A nanobody against an Arthrobacter MarR-type protein

The starting design is a nanobody (VHH) of 121 residues, modelled against an HTH marR-type domain-containing protein from Arthrobacter, or possibly one domain of it. All structures and binding effects here come from computation, not measurement.

Target sequence: MWSLIRASRKIERALADVLAAYGLTPTQFSVLAQLDDALSLTQADLARTTFERPQSMATLLRGLESRNLIARSPTRARGNRQPFELTNQGRVLLSSARPAVGSANDLRRYGLSSLEATLLNTNLQSILING

Starting nanobody sequence: QVQLQESGGGLVQAGGSLRLSCAASGRTFGLLAMGWFRQAPGTEREFVAAINRRLDSAYYADSVKGRFTISIDKAKNTVYLQMNSLKPEDTAVYYCAALVLYSDGSVELYWGQGTQVTVSS

The predicted pose of the binder on its target:
Amino acid sequence: MWSLIRASRKIERALADVLAAYGLTPTQFSVLAQLDDALSLTQADLARTTFERPQSMATLLRGLESRNLIARSPTRARGNRQPFELTNQGRVLLSSARPAVGSANDLRRYGLSSLEATLLNTNLQSILING
Amino acid sequence: QVQLQESGGGLVQAGGSLRLSCAASGRTFGLLAMGWFRQAPGTEREFVAAINRRLDSAYYADSVKGRFTISIDKAKNTVYLQMNSLKPEDTAVYYCAALVLYSDGSVELYWGQGTQVTVSS
């Protein structure tokens, strides 16, 4: 358990270093990537999937919105929960950053084979789904 | 502060090929990526392809994968879109786009004036 926490912090630092060249933090990148995978997501959805406090997510989203990387979706403004979507500017920034994240996210740089990296990811998905 | 000049559009028969080019000029410090969007009449502007200037890594919309190839000449800040196996559905105005990241963290997406591509059946 403690090794997982320490390894996670080490990997996140490496991602943060790479993403700084694109003006993004790892959490900001994660938000953009999730919006690319879905049509739109609410603030609550994003806070839950990133394990961020609601207040921290609200601040992060305002920052992304002020940079014109995301926008509130006008077609989904129901139930007081207006979802967010990527802008064209957000899509281009995200697409530019994805290859750099892919390289930094390659577990072989940490001494794992391709098979070992796949098995680790499967085990990590079990942790994210259960508990 | 960034100007984009497209060229290479025109009329071509289905199955044909065209090559678009776009040169970026002006204040290009911080230029992070260049790419292409397209817009047919009555539709929203849609992403086609982009290339990361630092890594030469390309990203494509699903509708053009395998048919279009984006490349960049970093010395000239010029992006190219090779369009093969063209279909009538590819008919659109193609807009060059350039993404600049400024030192204060602000981001700006610049657009060209567009070049018409018409694919006849």

Residues are numbered sequentially along each chain, not by an antibody scheme. The nanobody sits on a mostly helical surface. Its CDR3 residues L99, V107 and L109 gather around target Q89, and the main chain of this loop hydrogen-bonds to target Q89 and R67. Binder L32 and L101 rest against target Y22, while N52 in CDR2 hydrogen-bonds to Y22 and the backbone of target S96. The rest of CDR2 meets target S95, P99 and A100, and framework residues F37 and W111 lie against target N88.

Each variant carries one substitution in the nanobody and is compared with the parent, the best design up to that point.

Would the V107P variant outcompete the parent for the target? Yes, it is predicted to. Valine at this CDR3 position touches target Q89 and makes a backbone hydrogen bond to it. Proline keeps both interactions and also reaches target R67 and L69. Its compact ring probably fills the space better, and may stiffen the loop in a useful shape. V107P is carried forward into the parent.

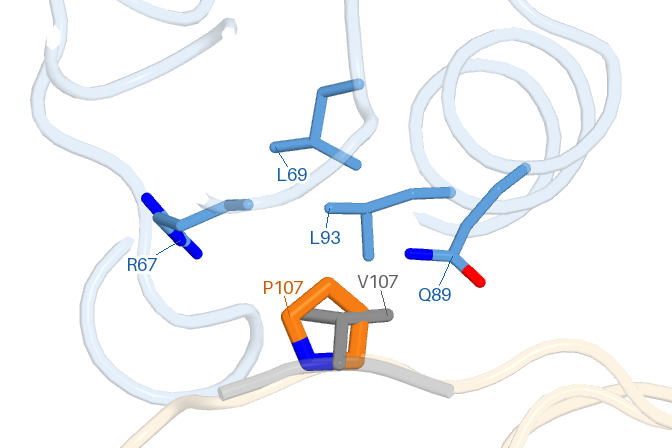
V107P beside target R67, L69, Q89 and L93, with the old side chain in gray, the new one in orange and target residues in blue. Here and below, any dashes link polar atoms that lie close in one sampled model; a bond that most other predictions lack is treated as absent in the text.

Is S106I predicted to be an improvement on the parent? No, it is a step backward. Neither serine nor isoleucine at this CDR3 position touches the target consistently, so the contacts do not explain the loss. A branched, greasy side chain may simply suit this part of the loop less well.

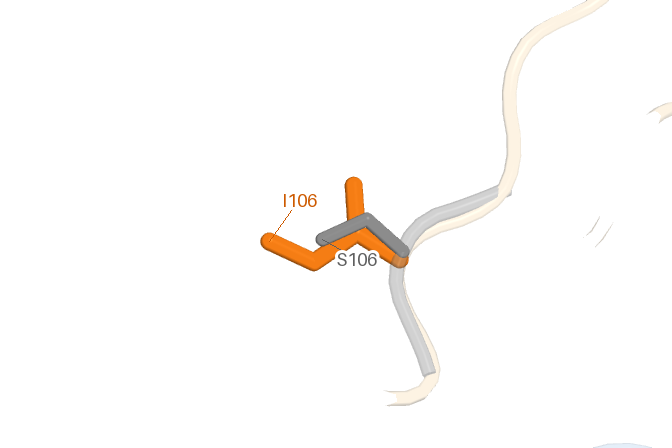
S106I, with no target residue near enough to be drawn.

Might N52T be expected to bind the target more poorly? Yes, much poorer binding is expected. In CDR2, N52 lies against target S96 and hydrogen-bonds to both its backbone and target Y22. With threonine, the nanobody cannot be placed reliably on the target. Threonine is polar too, but its shorter, branched side chain probably cannot bridge the two partners as the asparagine amide does.

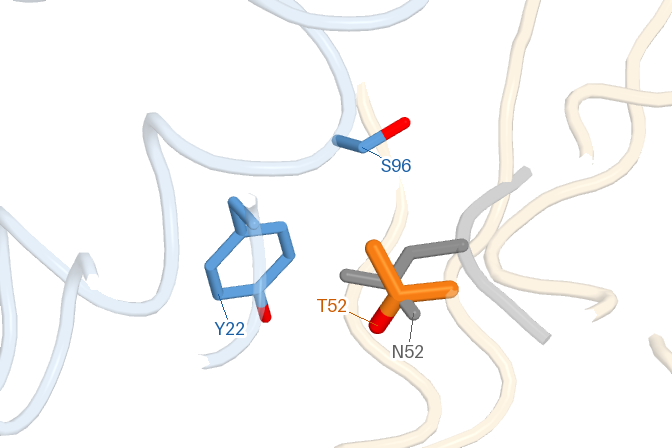
N52T beside target Y22 and S96.

Does L32V damage the interface? Yes, predicted binding suffers. In the parent, this CDR1 leucine rests against target Y22 and S96, whereas valine makes no lasting contact. Valine is still hydrophobic but is one carbon shorter, which suggests that reach matters here.

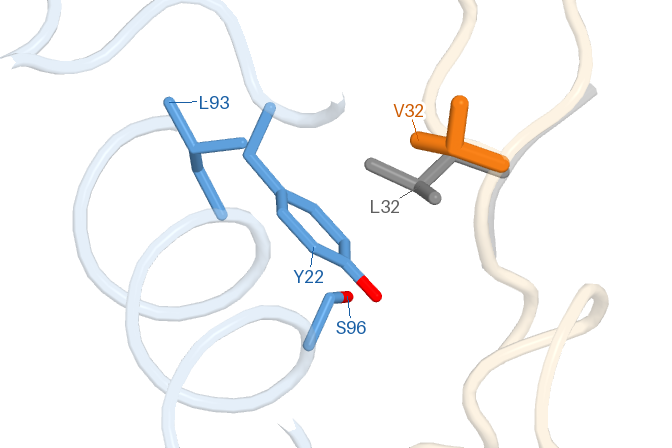
L32V beside target Y22, L93 and S96.

Would N52H beat the parent for the target? No, it is predicted to lose by a wide margin. The asparagine's hydrogen bonds to target Y22 and S96 give way to a model with no dependable binding position. Histidine can donate and accept hydrogen bonds, but its ring is larger and spaces those groups differently. Together with threonine, this suggests that the site needs the geometry of asparagine as well as its polarity.

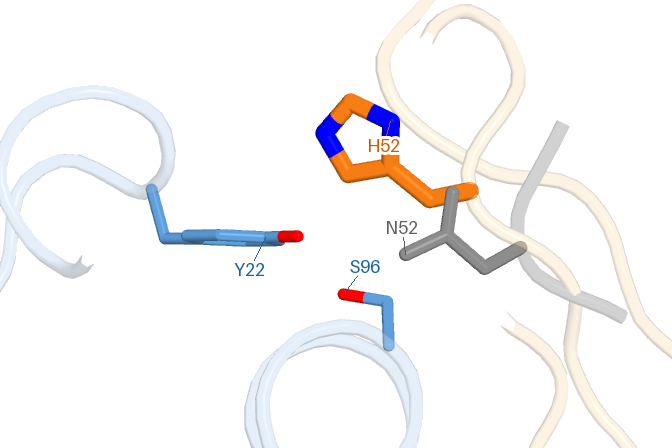
N52H beside target Y22 and S96.

Does P107F come out as a predicted improvement? No, it falls behind the parent. Phenylalanine keeps the proline's contacts with target R67, L69 and Q89 and adds L93, but the backbone hydrogen bond to Q89 disappears.

The effects also spread. Binder L32 loses target S96, binder L101 loses target Y22, framework F47 moves from target R91 to S95, and binder Y59 gains a hydrogen bond to target R98. The large ring seems to shift the whole nanobody, at a cost that its extra contact does not repay.

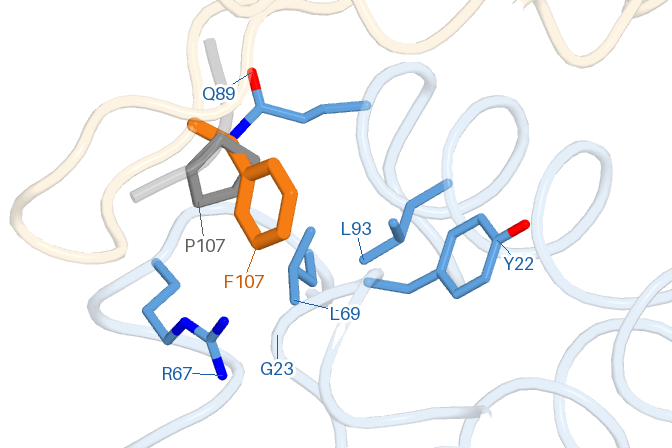
P107F beside target Y22, G23, R67, L69, Q89 and L93.

Should L109I be expected to bind more weakly? Yes, far more weakly in the prediction. L109 in CDR3 nestles against target N88, Q89 and V92 and makes a backbone hydrogen bond to Q89. The isoleucine variant finds no convincing placement. The two side chains are the same size, so shape is the likely cause: isoleucine branches nearer the main chain, where it could disturb both the fit and the hydrogen bond.

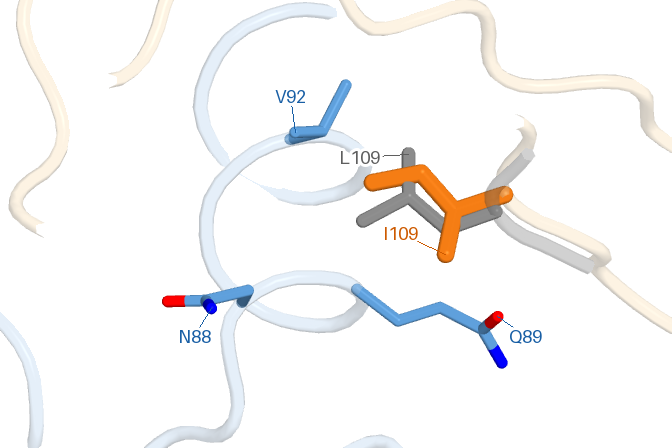
L109I beside target N88, Q89 and V92.

Does G105E harm the interface? Yes, modelled binding suffers badly. G105 in CDR3 hydrogen-bonds through its backbone to target R67, and with glutamate the complex has no trustworthy arrangement. An acid might seem a good partner for arginine, but glycine allows backbone angles that are difficult for other residues, and the loop may rely on them.

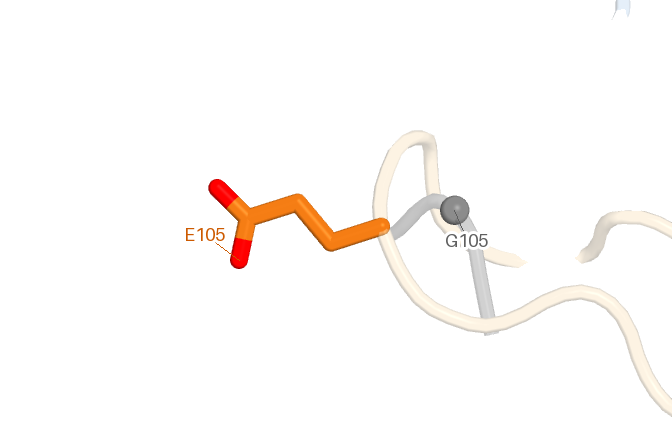
G105E, with no target residue close enough to appear.

Would L99Y outcompete the parent? No, it is expected to lose heavily. This CDR3 leucine sits against target Q89, V92 and L93, and with tyrosine the binding position becomes uncertain. A rigid aromatic ring is probably too bulky for this largely hydrophobic spot.

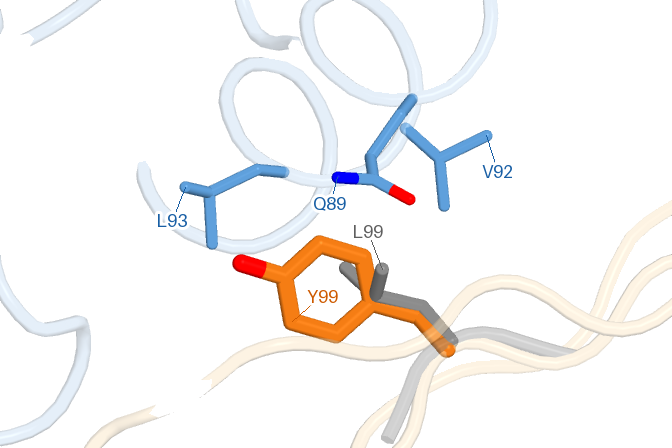
L99Y beside target Q89, V92 and L93, with the variant laid onto the parent's pose.

Is Y59D predicted to improve on the parent? Yes, it is an improvement. In the parent, this CDR2 tyrosine lies along target S95, R98 and P99. Aspartate gives up R98 and P99 but stays against S95, adds a hydrogen bond to it, and forms a salt bridge with target R91. A short acid that matches these polar neighbours appears to be worth more than the ring's broad contact. Y59D joins V107P in the parent.

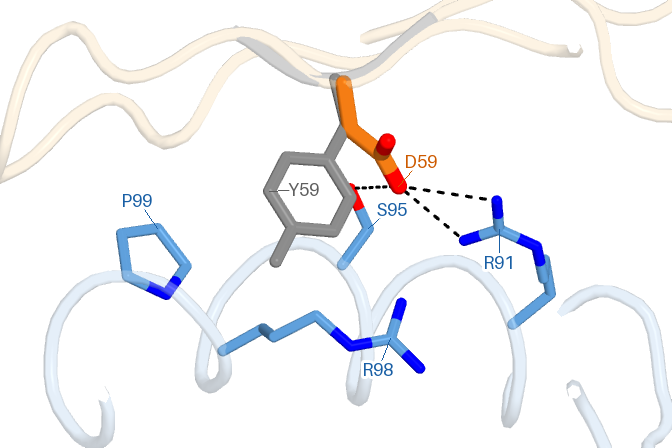
Y59D beside target R91, S95, R98 and P99.

Might L55D be expected to bind more poorly? No, predicted binding is similar. Leucine at this CDR2 position leans on target P99 and A100, while aspartate leaves both and only grazes target Y22. The leucine's hydrophobic contacts therefore seem to contribute little. With no clear gain, the parent keeps L55.

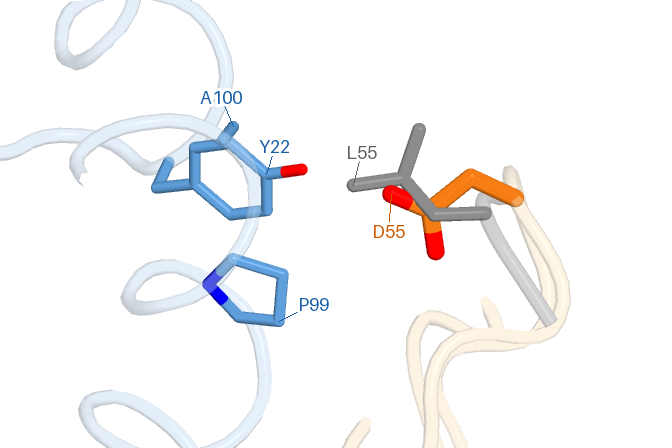
L55D beside target Y22, P99 and A100.

Does L55G damage the interface? Yes, predicted binding drops sharply. The contacts with target P99 and A100 vanish, but aspartate loses those without penalty. More telling is that binder N52 loses its hydrogen bonds to target Y22 and S96, and binder L32 parts from S96. Glycine may make CDR2 too flexible to hold N52 in place.

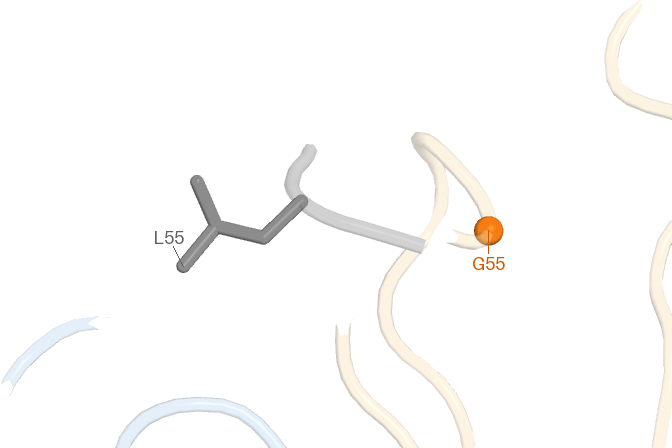
L55G, with the parent laid onto the variant's pose and no target residue near enough to be drawn.

Would A33Y win against the parent for the target? No, it is predicted to fall far behind. This CDR1 alanine only brushes target V92 and S96, and the tyrosine variant cannot be positioned with any certainty. Light contact need not mean spare room: a large ring here probably holds the two surfaces apart.

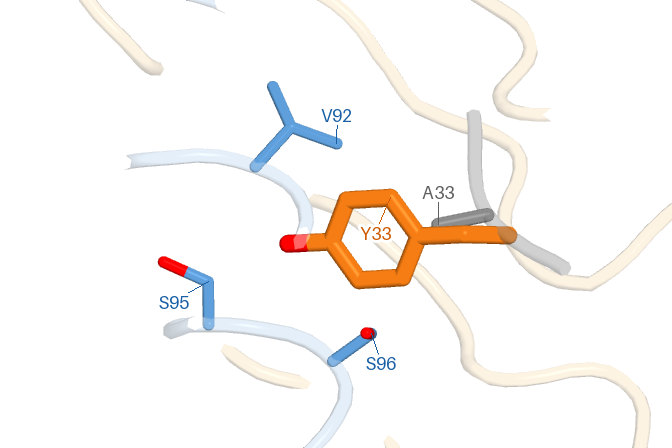
A33Y beside target V92, S95 and S96.

Is L55V a predicted improvement on the parent? No, the two are roughly equal, and L55 stays. Valine loses the leucine's contacts with target P99 and A100 and makes no stable ones of its own. Since leucine, aspartate and valine all serve and glycine does not, having a side chain to restrain the loop may matter more than what that side chain touches.

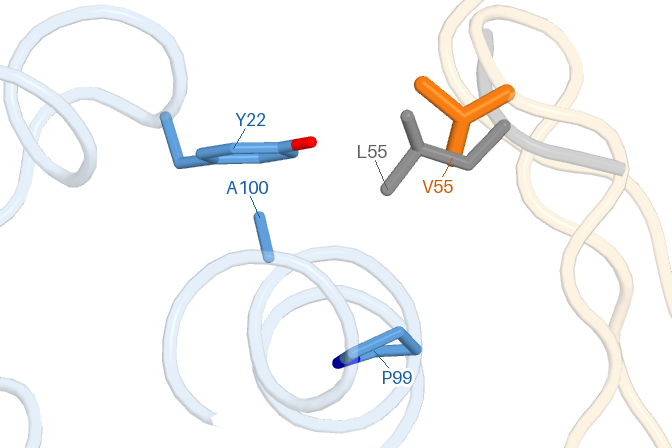
L55V beside target Y22, P99 and A100.

Might L32F bind the target less well? Yes, it is expected to bind much less well. Phenylalanine touches target Y22 and S96 just as leucine does, but CDR2 loses some of its hold. The parent's hydrogen bond from binder R54 to the backbone of target A21 breaks, and binder L55 leaves target P99. The larger ring plausibly pushes the neighbouring loop out of position.

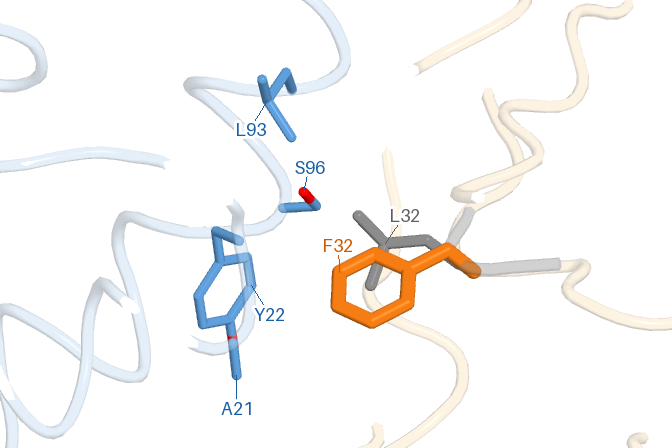
L32F beside target A21, Y22, L93 and S96.

Does L32Y hurt the interface? Yes, severely in the model. Where leucine fits against target Y22 and S96, tyrosine leaves the nanobody without a credible binding position. Both aromatic substitutions fare badly, which points to a size limit at this site.

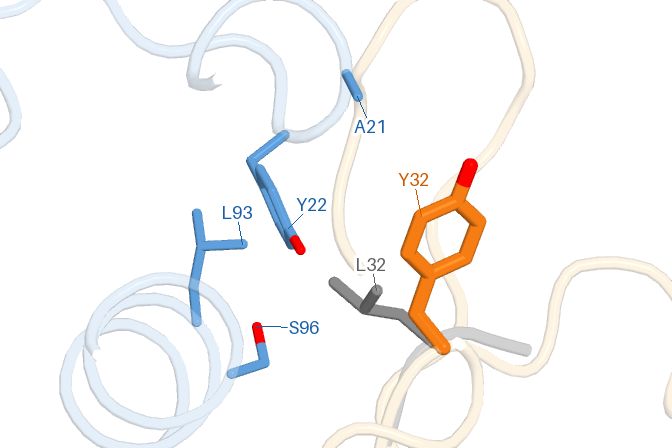
L32Y beside target A21, Y22, L93 and S96.

Would L32S outcompete the parent? No, it is predicted to lose. Serine trades the leucine's contacts with target Y22 and S96 for a hydrogen bond to S96. Binder L101 gains contact with target L93, but binder R54 loses its bond to target A21. The new hydrogen bond apparently cannot replace the leucine's fit. At position 32, then, the smaller side chains cost something and the aromatic ones cost much more.

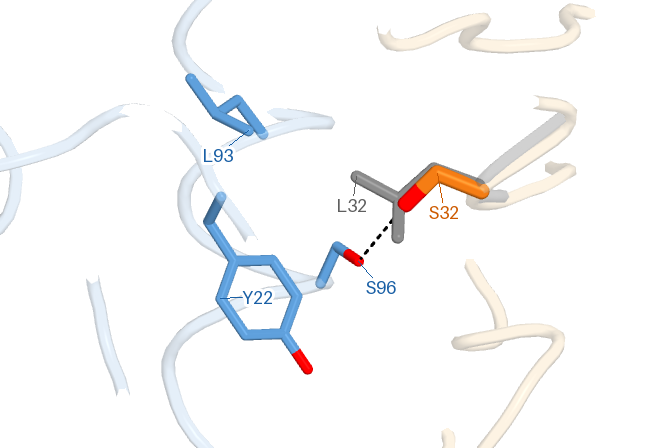
L32S beside target Y22, L93 and S96.

Is L99F predicted to be an improvement? No, it is a large step backward. In the current parent, L99 touches target V92 and L93. Phenylalanine keeps both and adds Q89, so the contacts alone do not account for the decline. As tyrosine also fares badly, aromatic bulk is a likelier problem than the tyrosine hydroxyl.

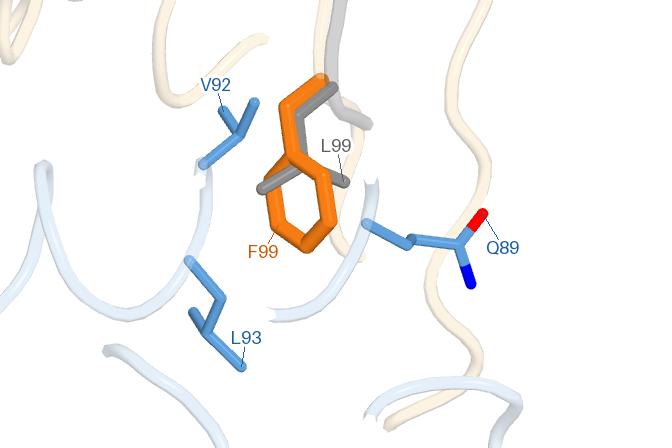
L99F beside target Q89, V92 and L93.

The best design overall is V107P+Y59D. It is predicted to bind far better than the starting nanobody, although its modelled interface is only moderately certain.

Final nanobody sequence: QVQLQESGGGLVQAGGSLRLSCAASGRTFGLLAMGWFRQAPGTEREFVAAINRRLDSADYADSVKGRFTISIDKAKNTVYLQMNSLKPEDTAVYYCAALVLYSDGSPELYWGQGTQVTVSS

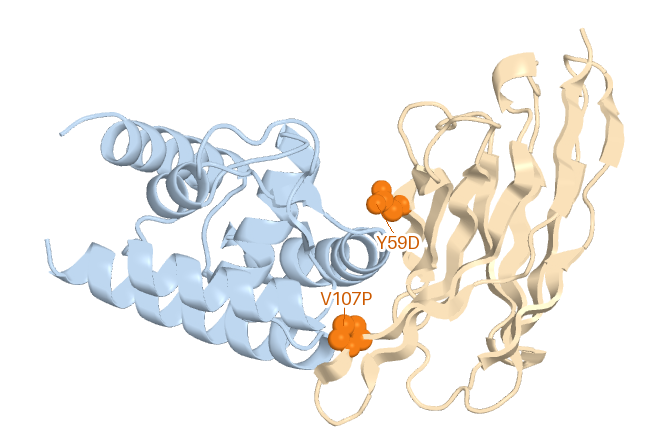
The whole final complex, with the target in pale blue, the nanobody in pale orange and the V107P and Y59D side chains as orange spheres.

What does this target want from a binder? The predictions favor closely fitting aliphatic side chains supported by well-placed polar groups. Leucine is preferred at binder position 32 against target Y22 and S96, at 99 against target V92 and L93, and at 109 against target N88, Q89 and V92. Binder 52 favors asparagine, bridging target Y22 and the S96 backbone, and binder 59 favors aspartate, pairing with target R91 and S95. In CDR3, proline at 107 and glycine at 105 suit a loop whose main chain bonds to target Q89 and R67. Alanine at 33 and serine at 106 are best kept, while position 55 accepts leucine, valine or aspartate.

The predictions weigh against aromatic rings at binder positions 32, 33, 99 and 107, shorter side chains at 32, glycine at 55 and glutamate at 105. They also discourage seemingly mild changes at 52 and 109. On this surface, an added contact appears to be of little use if it comes at the expense of the existing fit and hydrogen bonds.